# A minibinder against 1,4-dihydroxy-2-naphthoyl-CoA hydrolase

A tyrosine stood on a helix beside a strand of the target, 1,4-dihydroxy-2-naphthoyl-CoA hydrolase from Planctomycetaceae, marking one end of the site for a 66-residue minibinder. All structures and binding effects described here were computed, not measured.

Target sequence: MSDKISTYVHRRQVQFSETDMAGIVHFAQFYRYMEEAEHAFLRSVGLSVMMHNADGSILGWPRVRCQCGFKAPAFFEDQLDIEVRVQRIGVKSLTLDFIVTRDDGPEANGGRPTLIAEGSMKTVACTFTPDRKMTSVPVPEAFLSRVEEAGE

Starting binder: SEFREFIEEVARDTDFVIVEVFFDPDRGLLSATLQDGNNIMIIEVQALGQSEDELLAFYKENLNAD

Backbone model:
Amino acid sequence: MSDKISTYVHRRQVQFSETDMAGIVHFAQFYRYMEEAEHAFLRSVGLSVMMHNADGSILGWPRVRCQCGFKAPAFFEDQLDIEVRVQRIGVKSLTLDFIVTRDDGPEANGGRPTLIAEGSMKTVACTFTPDRKMTSVPVPEAFLSRVEEAGE
Amino acid sequence: SEFREFIEEVARDTDFVIVEVFFDPDRGLLSATLQDGNNIMIIEVQALGQSEDELLAFYKENLNAD
């Protein structure tokens, strides 16, 4: 039995500042939701997108690609579940998939959540020296020991 | 720009169209937004203190890297 995780569900409620005058979430907010879910996923296993190395450098994860397909609108005060899945752990990259659903409660839609959006994010492990030199590096062992690909 | 030409190549043979391409030197942000109907793709990197050329080189090295 593996102690590594490959999925995580981040739950959050849509805030007023995230919506337009009709109460609808603007598409740009979903990138913030995905980032929020990424942070929560890593935090759940004691990791972070920003970690300090003993030599004074910082490990970061610059995002090189982020994609989101929108399926239905989300509204002010909607309860969103954002499922994060580890799609790929490459040599120096981490690709995450995101599935955003709205929890409408047990009496709506046959008790099934509504699909709002599907997305993906590719990040690259990088170290930043104190003089701001950016260098891509292999995925650190701290990550390899705690996360694994979700598989099919 | 060289970044825009790179993004045009990335979009070639896809249904994505380029919506926006920019570099913000104050944030060290190099960004492109592409759209295909309800599918939005953002290709961006942000690193303070890096030039547009340095960020573009990072993209070319890492966009398709494993």
């Amino acid at each position: 039995m593996s102690d590594k995780i490959s999925t995580y569900v981040h739950r959050r409620q849509v805030q007023f500042s995230e919506t337009d005058m009709a109460g609808i979430v603007h598409f740009a907010q979903f990138y913030r939701y995905m980032e929020e879910a990424e942070h929560a996923f890593l935090r759940s296993v004691g990791l972070s997108v920003m970690m300090h190395n003993a030599d004074g450098s910082i490990l970061g994860w610059p995002r090189v690609r982020c994609q989101c397909g929108f399926k239905a609108p989300a509204f002010f005060e909607d309860q969103l579940d954002i499922e994060v899945r580890v799609q790929r752990i490459g040599v120096k990259s981490l690709t995450l998939d995101f599935i955003v659903t709205r929890d409408d409660g047990p009496e709506a839609n046959g008790g099934r959540p509504t699909l709002i959006a599907e997305g993906s994010m590719k990040t690259v492990a990088c170290t930043f020296t104190p003089d701001r030199k950016m260098t891509s590096v292999p995925v650190p062992e701290a990550f390899l020991s705690r996360v694994e690909e979700a598989g099919e | 720009s060289e970044f825009r030409e790179f993004i045009e190549e990335v979009a070639r043979d896809t249904d994505f169209v380029i919506v926006e391409v920019f570099f913000d030197p104050d944030r060290g942000l190099l960004s492109a937004t592409l759209q295909d109907g309800n599918n939005i793709m953002i290709i961006e990197v942000q690193a303070l203190g890096q030039s547009e050329d340095e960020l573009l080189a990072f993209y070319k090295e890492n966009l398709n890297a494993d």

That tyrosine, target Y31, lay against the binder's I40 and I42. The binder's third strand paired with the target strand around C66 and C68, its second helix covered target V64 and V124, and its tail reached target R88 and K122. Each variant was built on the running best, initially the starting binder.

## 1. F16->W

The F16->W variant was predicted to engage the target about as strongly as the running best did. The loop phenylalanine had only grazed target Q67, and the larger tryptophan found no lasting contact. The mutation was not kept.

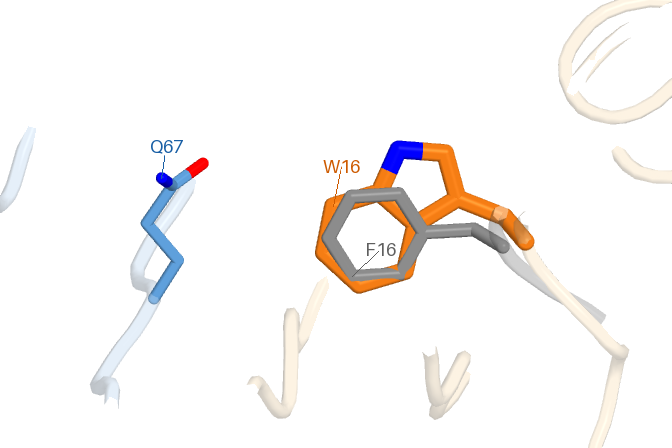
F16->W near target Q67, with the old side chain gray, the new one orange and target residues blue. Dashes in these pictures mark polar contacts in a single prediction; the text goes by what most predictions agree on, which may be fewer bonds.

## 2. Q50->Y, Y59->L, L63->A

Together, Q50->Y, Y59->L and L63->A were favorable for predicted binding, and the variant became the running best. Y50 kept the glutamine's hydrogen bond to the backbone of target R132 and added packing against target F128, R132, K133 and M134. L59 still rested on target V64, while A63 lost a backbone hydrogen bond to target K122. No single mutation could be credited.

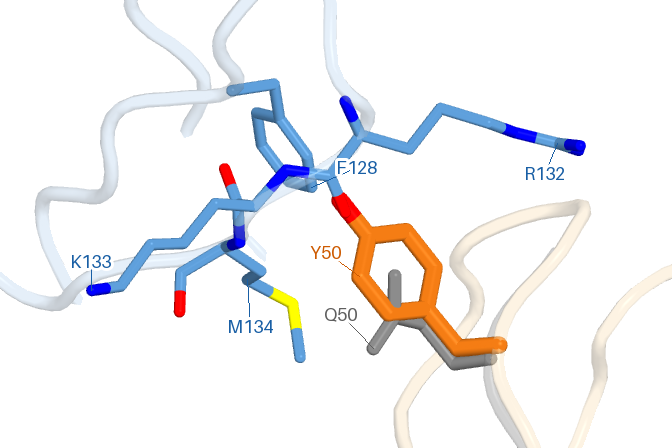
Q50->Y beside target F128, R132, K133 and M134.

## 3. Y50->Q

Modelling the reversion Y50->Q gave improved binding and a new running best, which retained L59 and A63. The ring's packing vanished, but the hydrogen bond to target R132 survived, and binder A47 and L48 settled against target M134 and R132, respectively. The slimmer side chain perhaps let this loop fit better despite touching less itself.

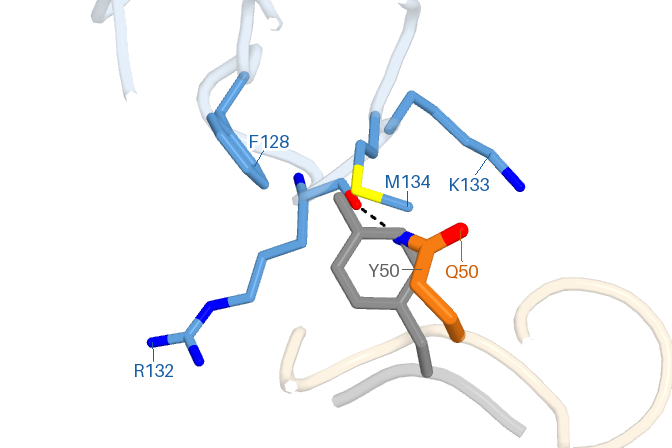
Y50->Q beside target F128, R132, K133 and M134.

## 4. F16->N, I43->F, A65->Q

Given F16->N, I43->F and A65->Q, predicted binding dropped sharply, and the variant was discarded. N16 had no stable partner. F43 and Q65 both leaned on target R65, which their predecessors had only brushed, while binder D66 lost a hydrogen bond to target T95. Crowding around the arginine was a possible cause.

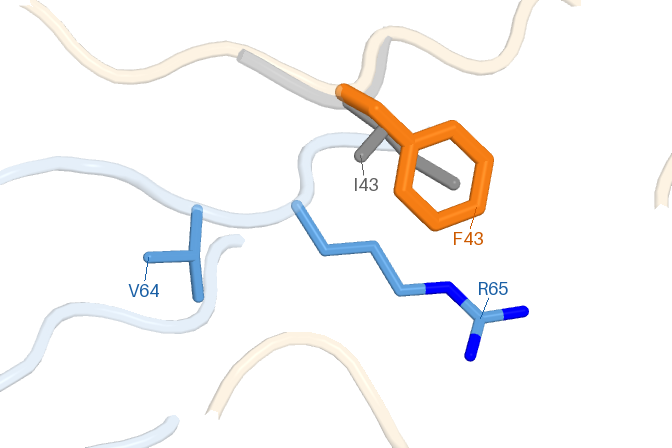
I43->F beside target V64 and R65.

## 5. F16->W

Against the running best, F16->W was predicted to leave binding essentially unchanged, and it was again set aside. This time tryptophan lay against target Q67, but binder L48 lost contact with target R132, and binder D66 its salt bridge to target R88. A larger ring here had now brought no benefit in either background.

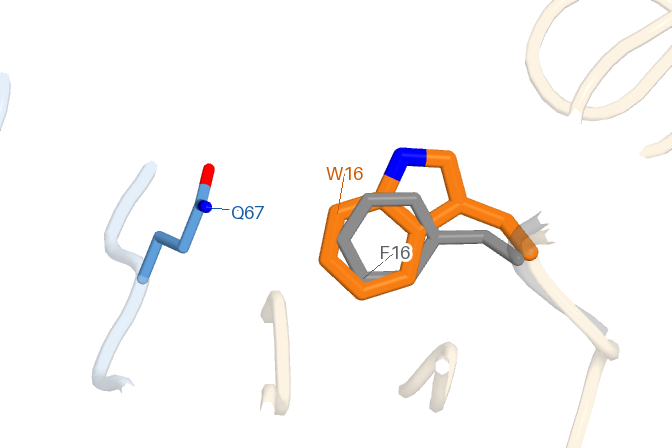
F16->W beside target Q67.

## 6. I43->L, A47->K, D66->E

The variant with I43->L, A47->K and D66->E engaged the target far less strongly in the model and was dropped. L43 remained marginal. K47 reached target F128 and hydrogen-bonded to the backbone of target R132, but brought positive charge near that arginine. E66 lost the aspartate's salt bridges to target R88 and K122, suggesting that side-chain length mattered as well as charge.

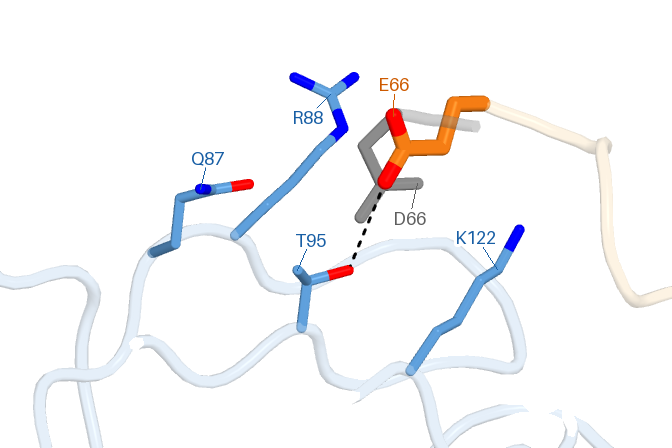
D66->E near target Q87, R88, T95 and K122.

## 7. E44->A, A65->E

The pairing of E44->A and A65->E was unfavorable for computed binding and was not kept. A44 preserved the backbone hydrogen bond to target V64, and E65 gained a salt bridge to target R65. Binder D66 lost its hydrogen bond to target T95, but the contacts did not clearly explain the decline.

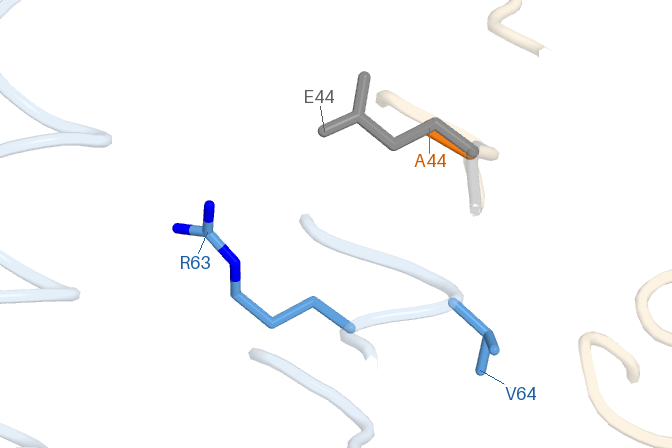
E44->A beside target R63 and V64.

## 8. F6->Y, Q46->E, A63->L

For F6->Y, Q46->E and A63->L, the model gave improved binding, and the variant became the running best. Positions 6 and 46 had no persistent target contact before or after. The restored leucine, like alanine, touched target V64, but its backbone hydrogen bond moved from target R65 to K122. A reseated tail was a plausible explanation, though no mutation was isolated.

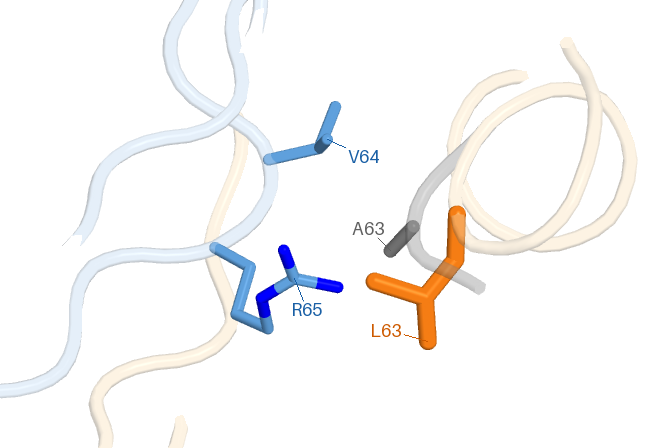
A63->L beside target V64 and R65.

## 9. A47->V, F58->H, D66->K

With A47->V, F58->H and D66->K, predicted binding fell steeply, and the variant was rejected. No reliable bound structure emerged. Previously, A47 had touched target M134, F58 had covered target V64, V124, C126 and M134, and D66 had paired with target R88. Polar histidine on that greasy patch and lysine beside an arginine were both plausible liabilities.

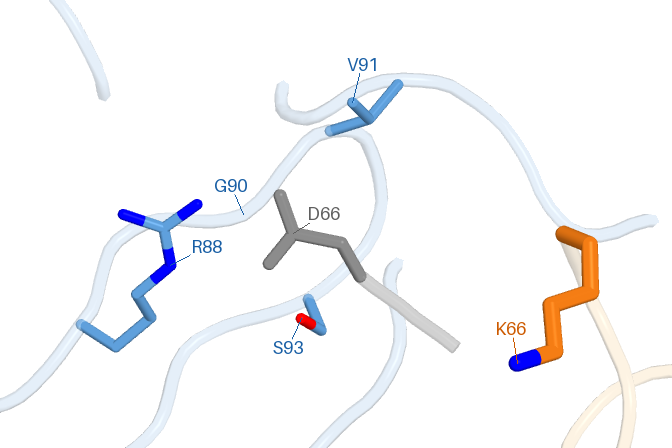
D66->K, laid onto the earlier design's pose, near target R88, G90, V91 and S93.

## 10. R4->E, M41->E, Q50->M

R4->E, M41->E and Q50->M were predicted to bind about as well as the running best, which stayed in place. Position 4 remained out of contact. E41 kept methionine's packing on target R65 and Q67 and added a salt bridge to the arginine. M50 traded the hydrogen bond to target R132 for packing. Gains and losses may have cancelled.

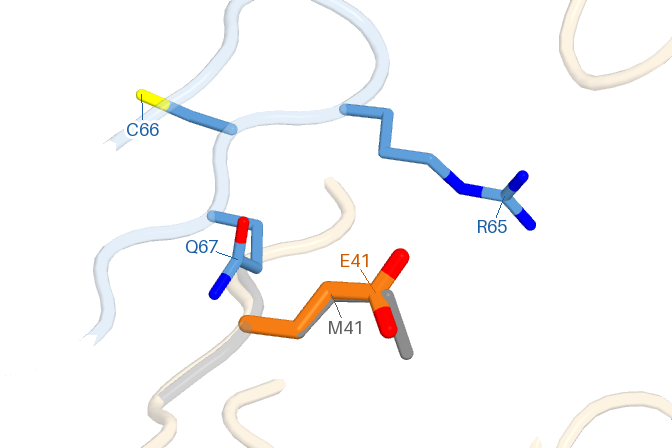
M41->E beside target R65, C66 and Q67.

## 11. N38->H, L63->Y

The variant carrying N38->H and L63->Y engaged the target about as strongly as the running best in the model and was not adopted. H38 kept the hydrogen bond to target F70, a backbone link needing no particular side chain. Y63 lay on target R65 instead of V64, while its backbone still held target K122.

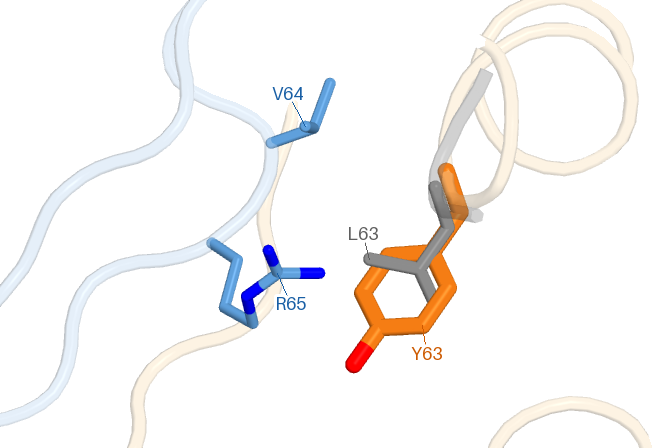
L63->Y beside target V64 and R65.

## 12. N39->I, E44->W, L59->N

N39->I, E44->W and L59->N were strongly unfavorable for predicted binding and were discarded. I39 made closer contact with target Q67. W44 spread over target R63, V64 and C66 but gave up the salt bridge to R63. N59 replaced packing on target V64 with a hydrogen bond to its backbone. The lost charge pairing and nonpolar cover may have outweighed the new contacts.

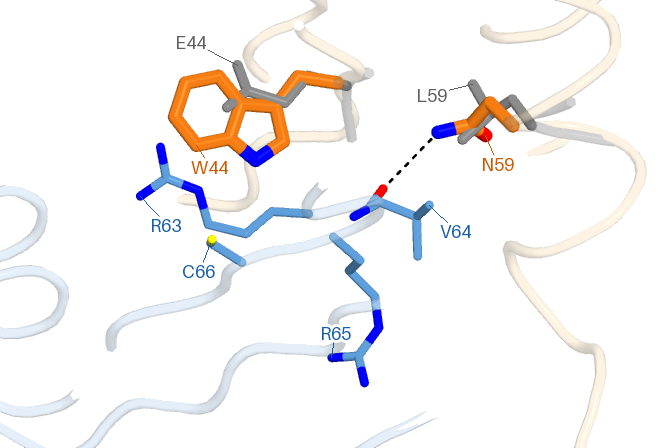
E44->W and L59->N among target R63, V64, R65 and C66.

## 13. M41->Y, V45->Y, D66->K

Modelling M41->Y, V45->Y and D66->K gave severely impaired binding, with no trustworthy pose, and none was kept. M41 had rested on target R65 and Q67, and V45 had skimmed target P62 and R63. Bulky rings may have disturbed the strand pairing, and lysine again replaced the acidic partner of target R88.

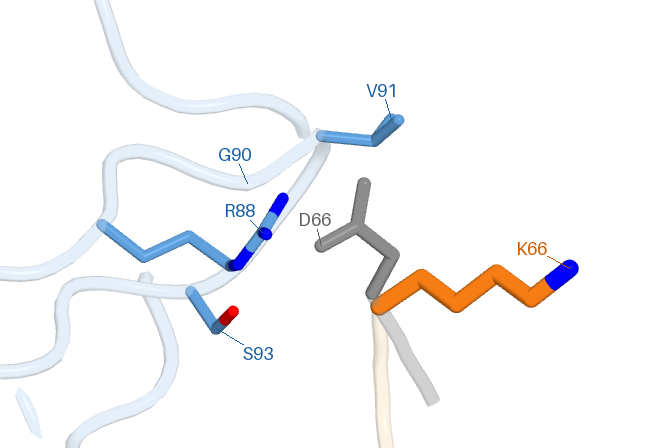
D66->K near target R88, G90, V91 and S93.

## 14. A47->G, A65->G

Given A47->G and A65->G, predicted binding rose, making this the running best. G47 gave up contact with target M134, while binder L48 moved onto target F128 and binder E61 hydrogen-bonded to target S136. G65 kept its backbone bond to target K122. Binder D66 exchanged its salt bridge with target R88 for a backbone hydrogen bond and also bonded to target S93. Glycine's conformational freedom may have let either loop settle.

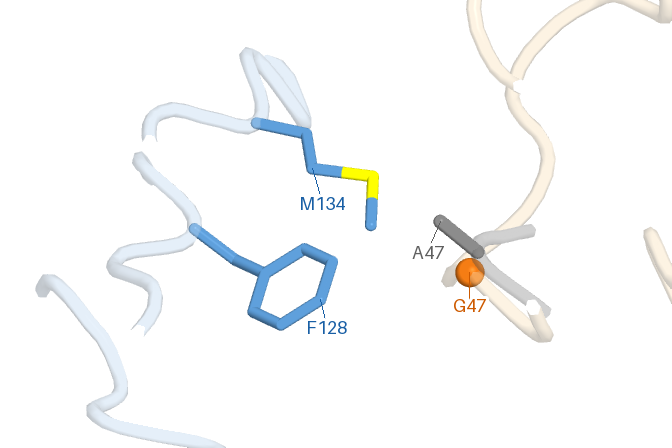
A47->G near target F128 and M134.

## 15. N39->Q, I43->Y, D66->Q

N39->Q, I43->Y and D66->Q were predicted to make a poorer binder and were not retained. Q39 gained a hydrogen bond to target Q67, and Y43 reached target R65. Q66 still bonded to target R88, V91 and S93 but lost the link to the backbone of target K92, whose salt bridge with binder E61 also broke. A neutral amide perhaps suited this basic loop less well than aspartate.

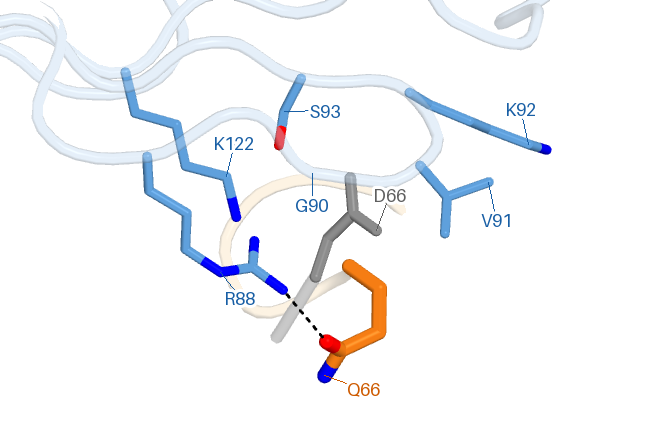
D66->Q among target R88, G90, V91, K92, S93 and K122.

## 16. E44->M, G49->Q, L63->W

The variant with E44->M, G49->Q and L63->W engaged the target far less strongly in the model and was dropped. Q49 gained a hydrogen bond to target R132, and W63 shifted from target V64 to R65. M44 merely touched target R63, losing both the salt bridge and the backbone bond to target V64, which probably loosened the strand pairing.

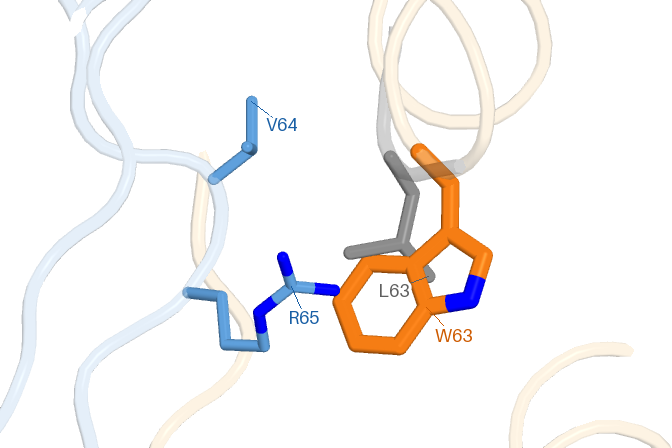
L63->W beside target V64 and R65.

## 17. E46->Q, G47->A, L63->Y

E46->Q, G47->A and L63->Y were unfavorable for computed binding and were set aside. Q46 lost a faint contact with target P62, and Y63 again favored target R65. A47 lay against target F128 and M134, while binder L48 left F128 and binder E61 left target S136. Since Y63 had earlier been tolerated, the restored methyl group at 47 was a reasonable but unproven suspect.

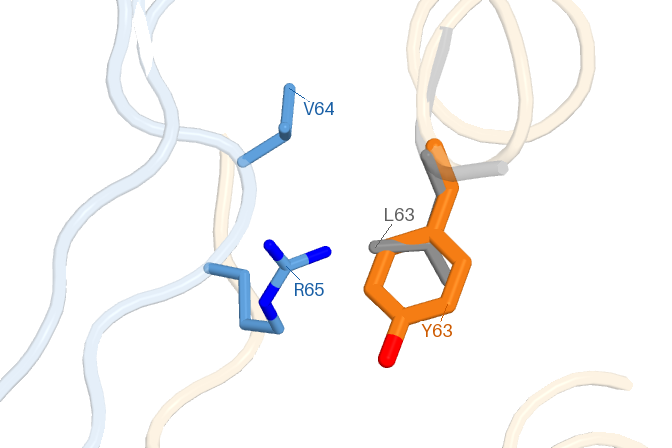
L63->Y beside target V64 and R65.

## 18. N38->W, E44->D, L63->F

For N38->W, E44->D and L63->F, the model gave greatly impaired binding, and the running best stood. W38 retained the backbone bond to target F70, and F63 moved from target V64 to R65. D44 kept the salt bridge to target R63 but lost the backbone bond to target V64. The shorter acid may have pulled the strand out of position.

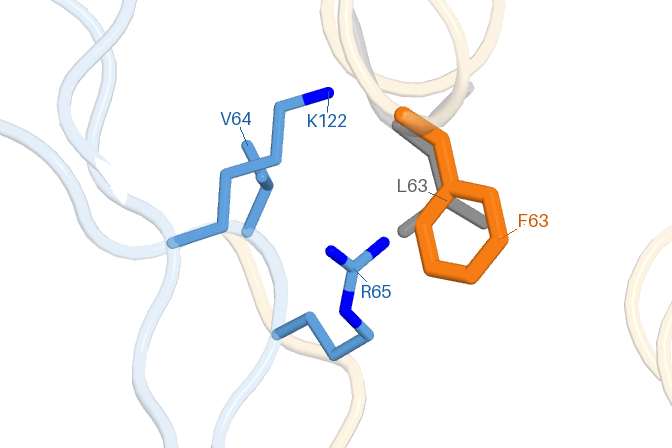
L63->F beside target V64, R65 and K122.

## 19. E44->K

With E44->K alone, predicted binding dropped, and the mutation was rejected. The backbone bond to target V64 persisted, but the salt bridge to target R63 gave way to neighboring positive charges. Binder F58 also lost contact with target P62. Repulsion replacing attraction was the simplest reading.

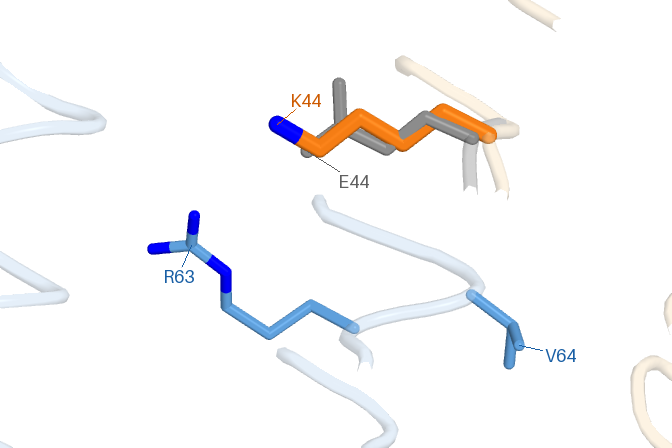
E44->K beside target R63 and V64.

## What the predictions favored

Variant 14 was the overall best, with a confidently modelled interface and far better predicted binding than the start. It carried F6->Y, Q46->E, A47->G, Y59->L and A65->G.

Final binder: SEFREYIEEVARDTDFVIVEVFFDPDRGLLSATLQDGNNIMIIEVEGLGQSEDELLAFLKENLNGD

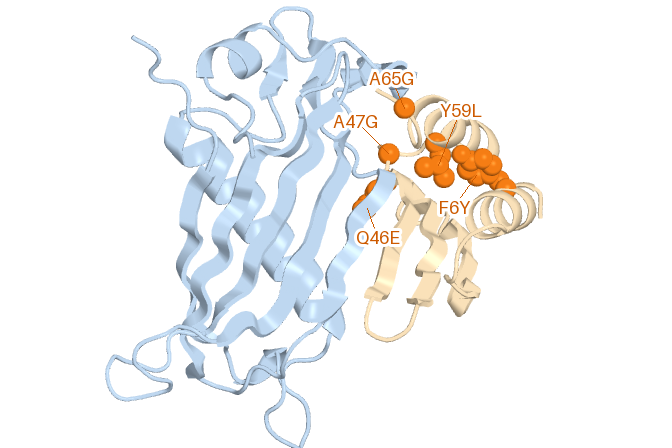
The final complex, with the target pale blue, the binder pale orange and side chains differing from the start as orange spheres.

The predictions favored a binder strand paired through its backbone with target V64, C66, C68 and F70. Binder I40 and I42, never varied, supplied nonpolar contact with target Y31. On the binder's helix, hydrophobic F58 and L59 covered the patch formed by target P62, V64, V124, C126 and M134.

Acids suited the target's basic residues: binder E44 faced R63, E61 faced K92, and D66 nestled in the loop beyond R88. Every variant replacing E44 or D66 fared worse, even with the other acid, although only E44->K was tested alone.

In the binder's loops, the models preferred glutamine over tyrosine at 50, glycines at 47 and 65 as a pair, and leucine at 63, where aromatic rings never accompanied a gain. They argued against positive charge near the target's arginines and against variants with polar residues at 58 or 59. Extra contacts with target R65 or Q67 were no dependable route to stronger predicted binding.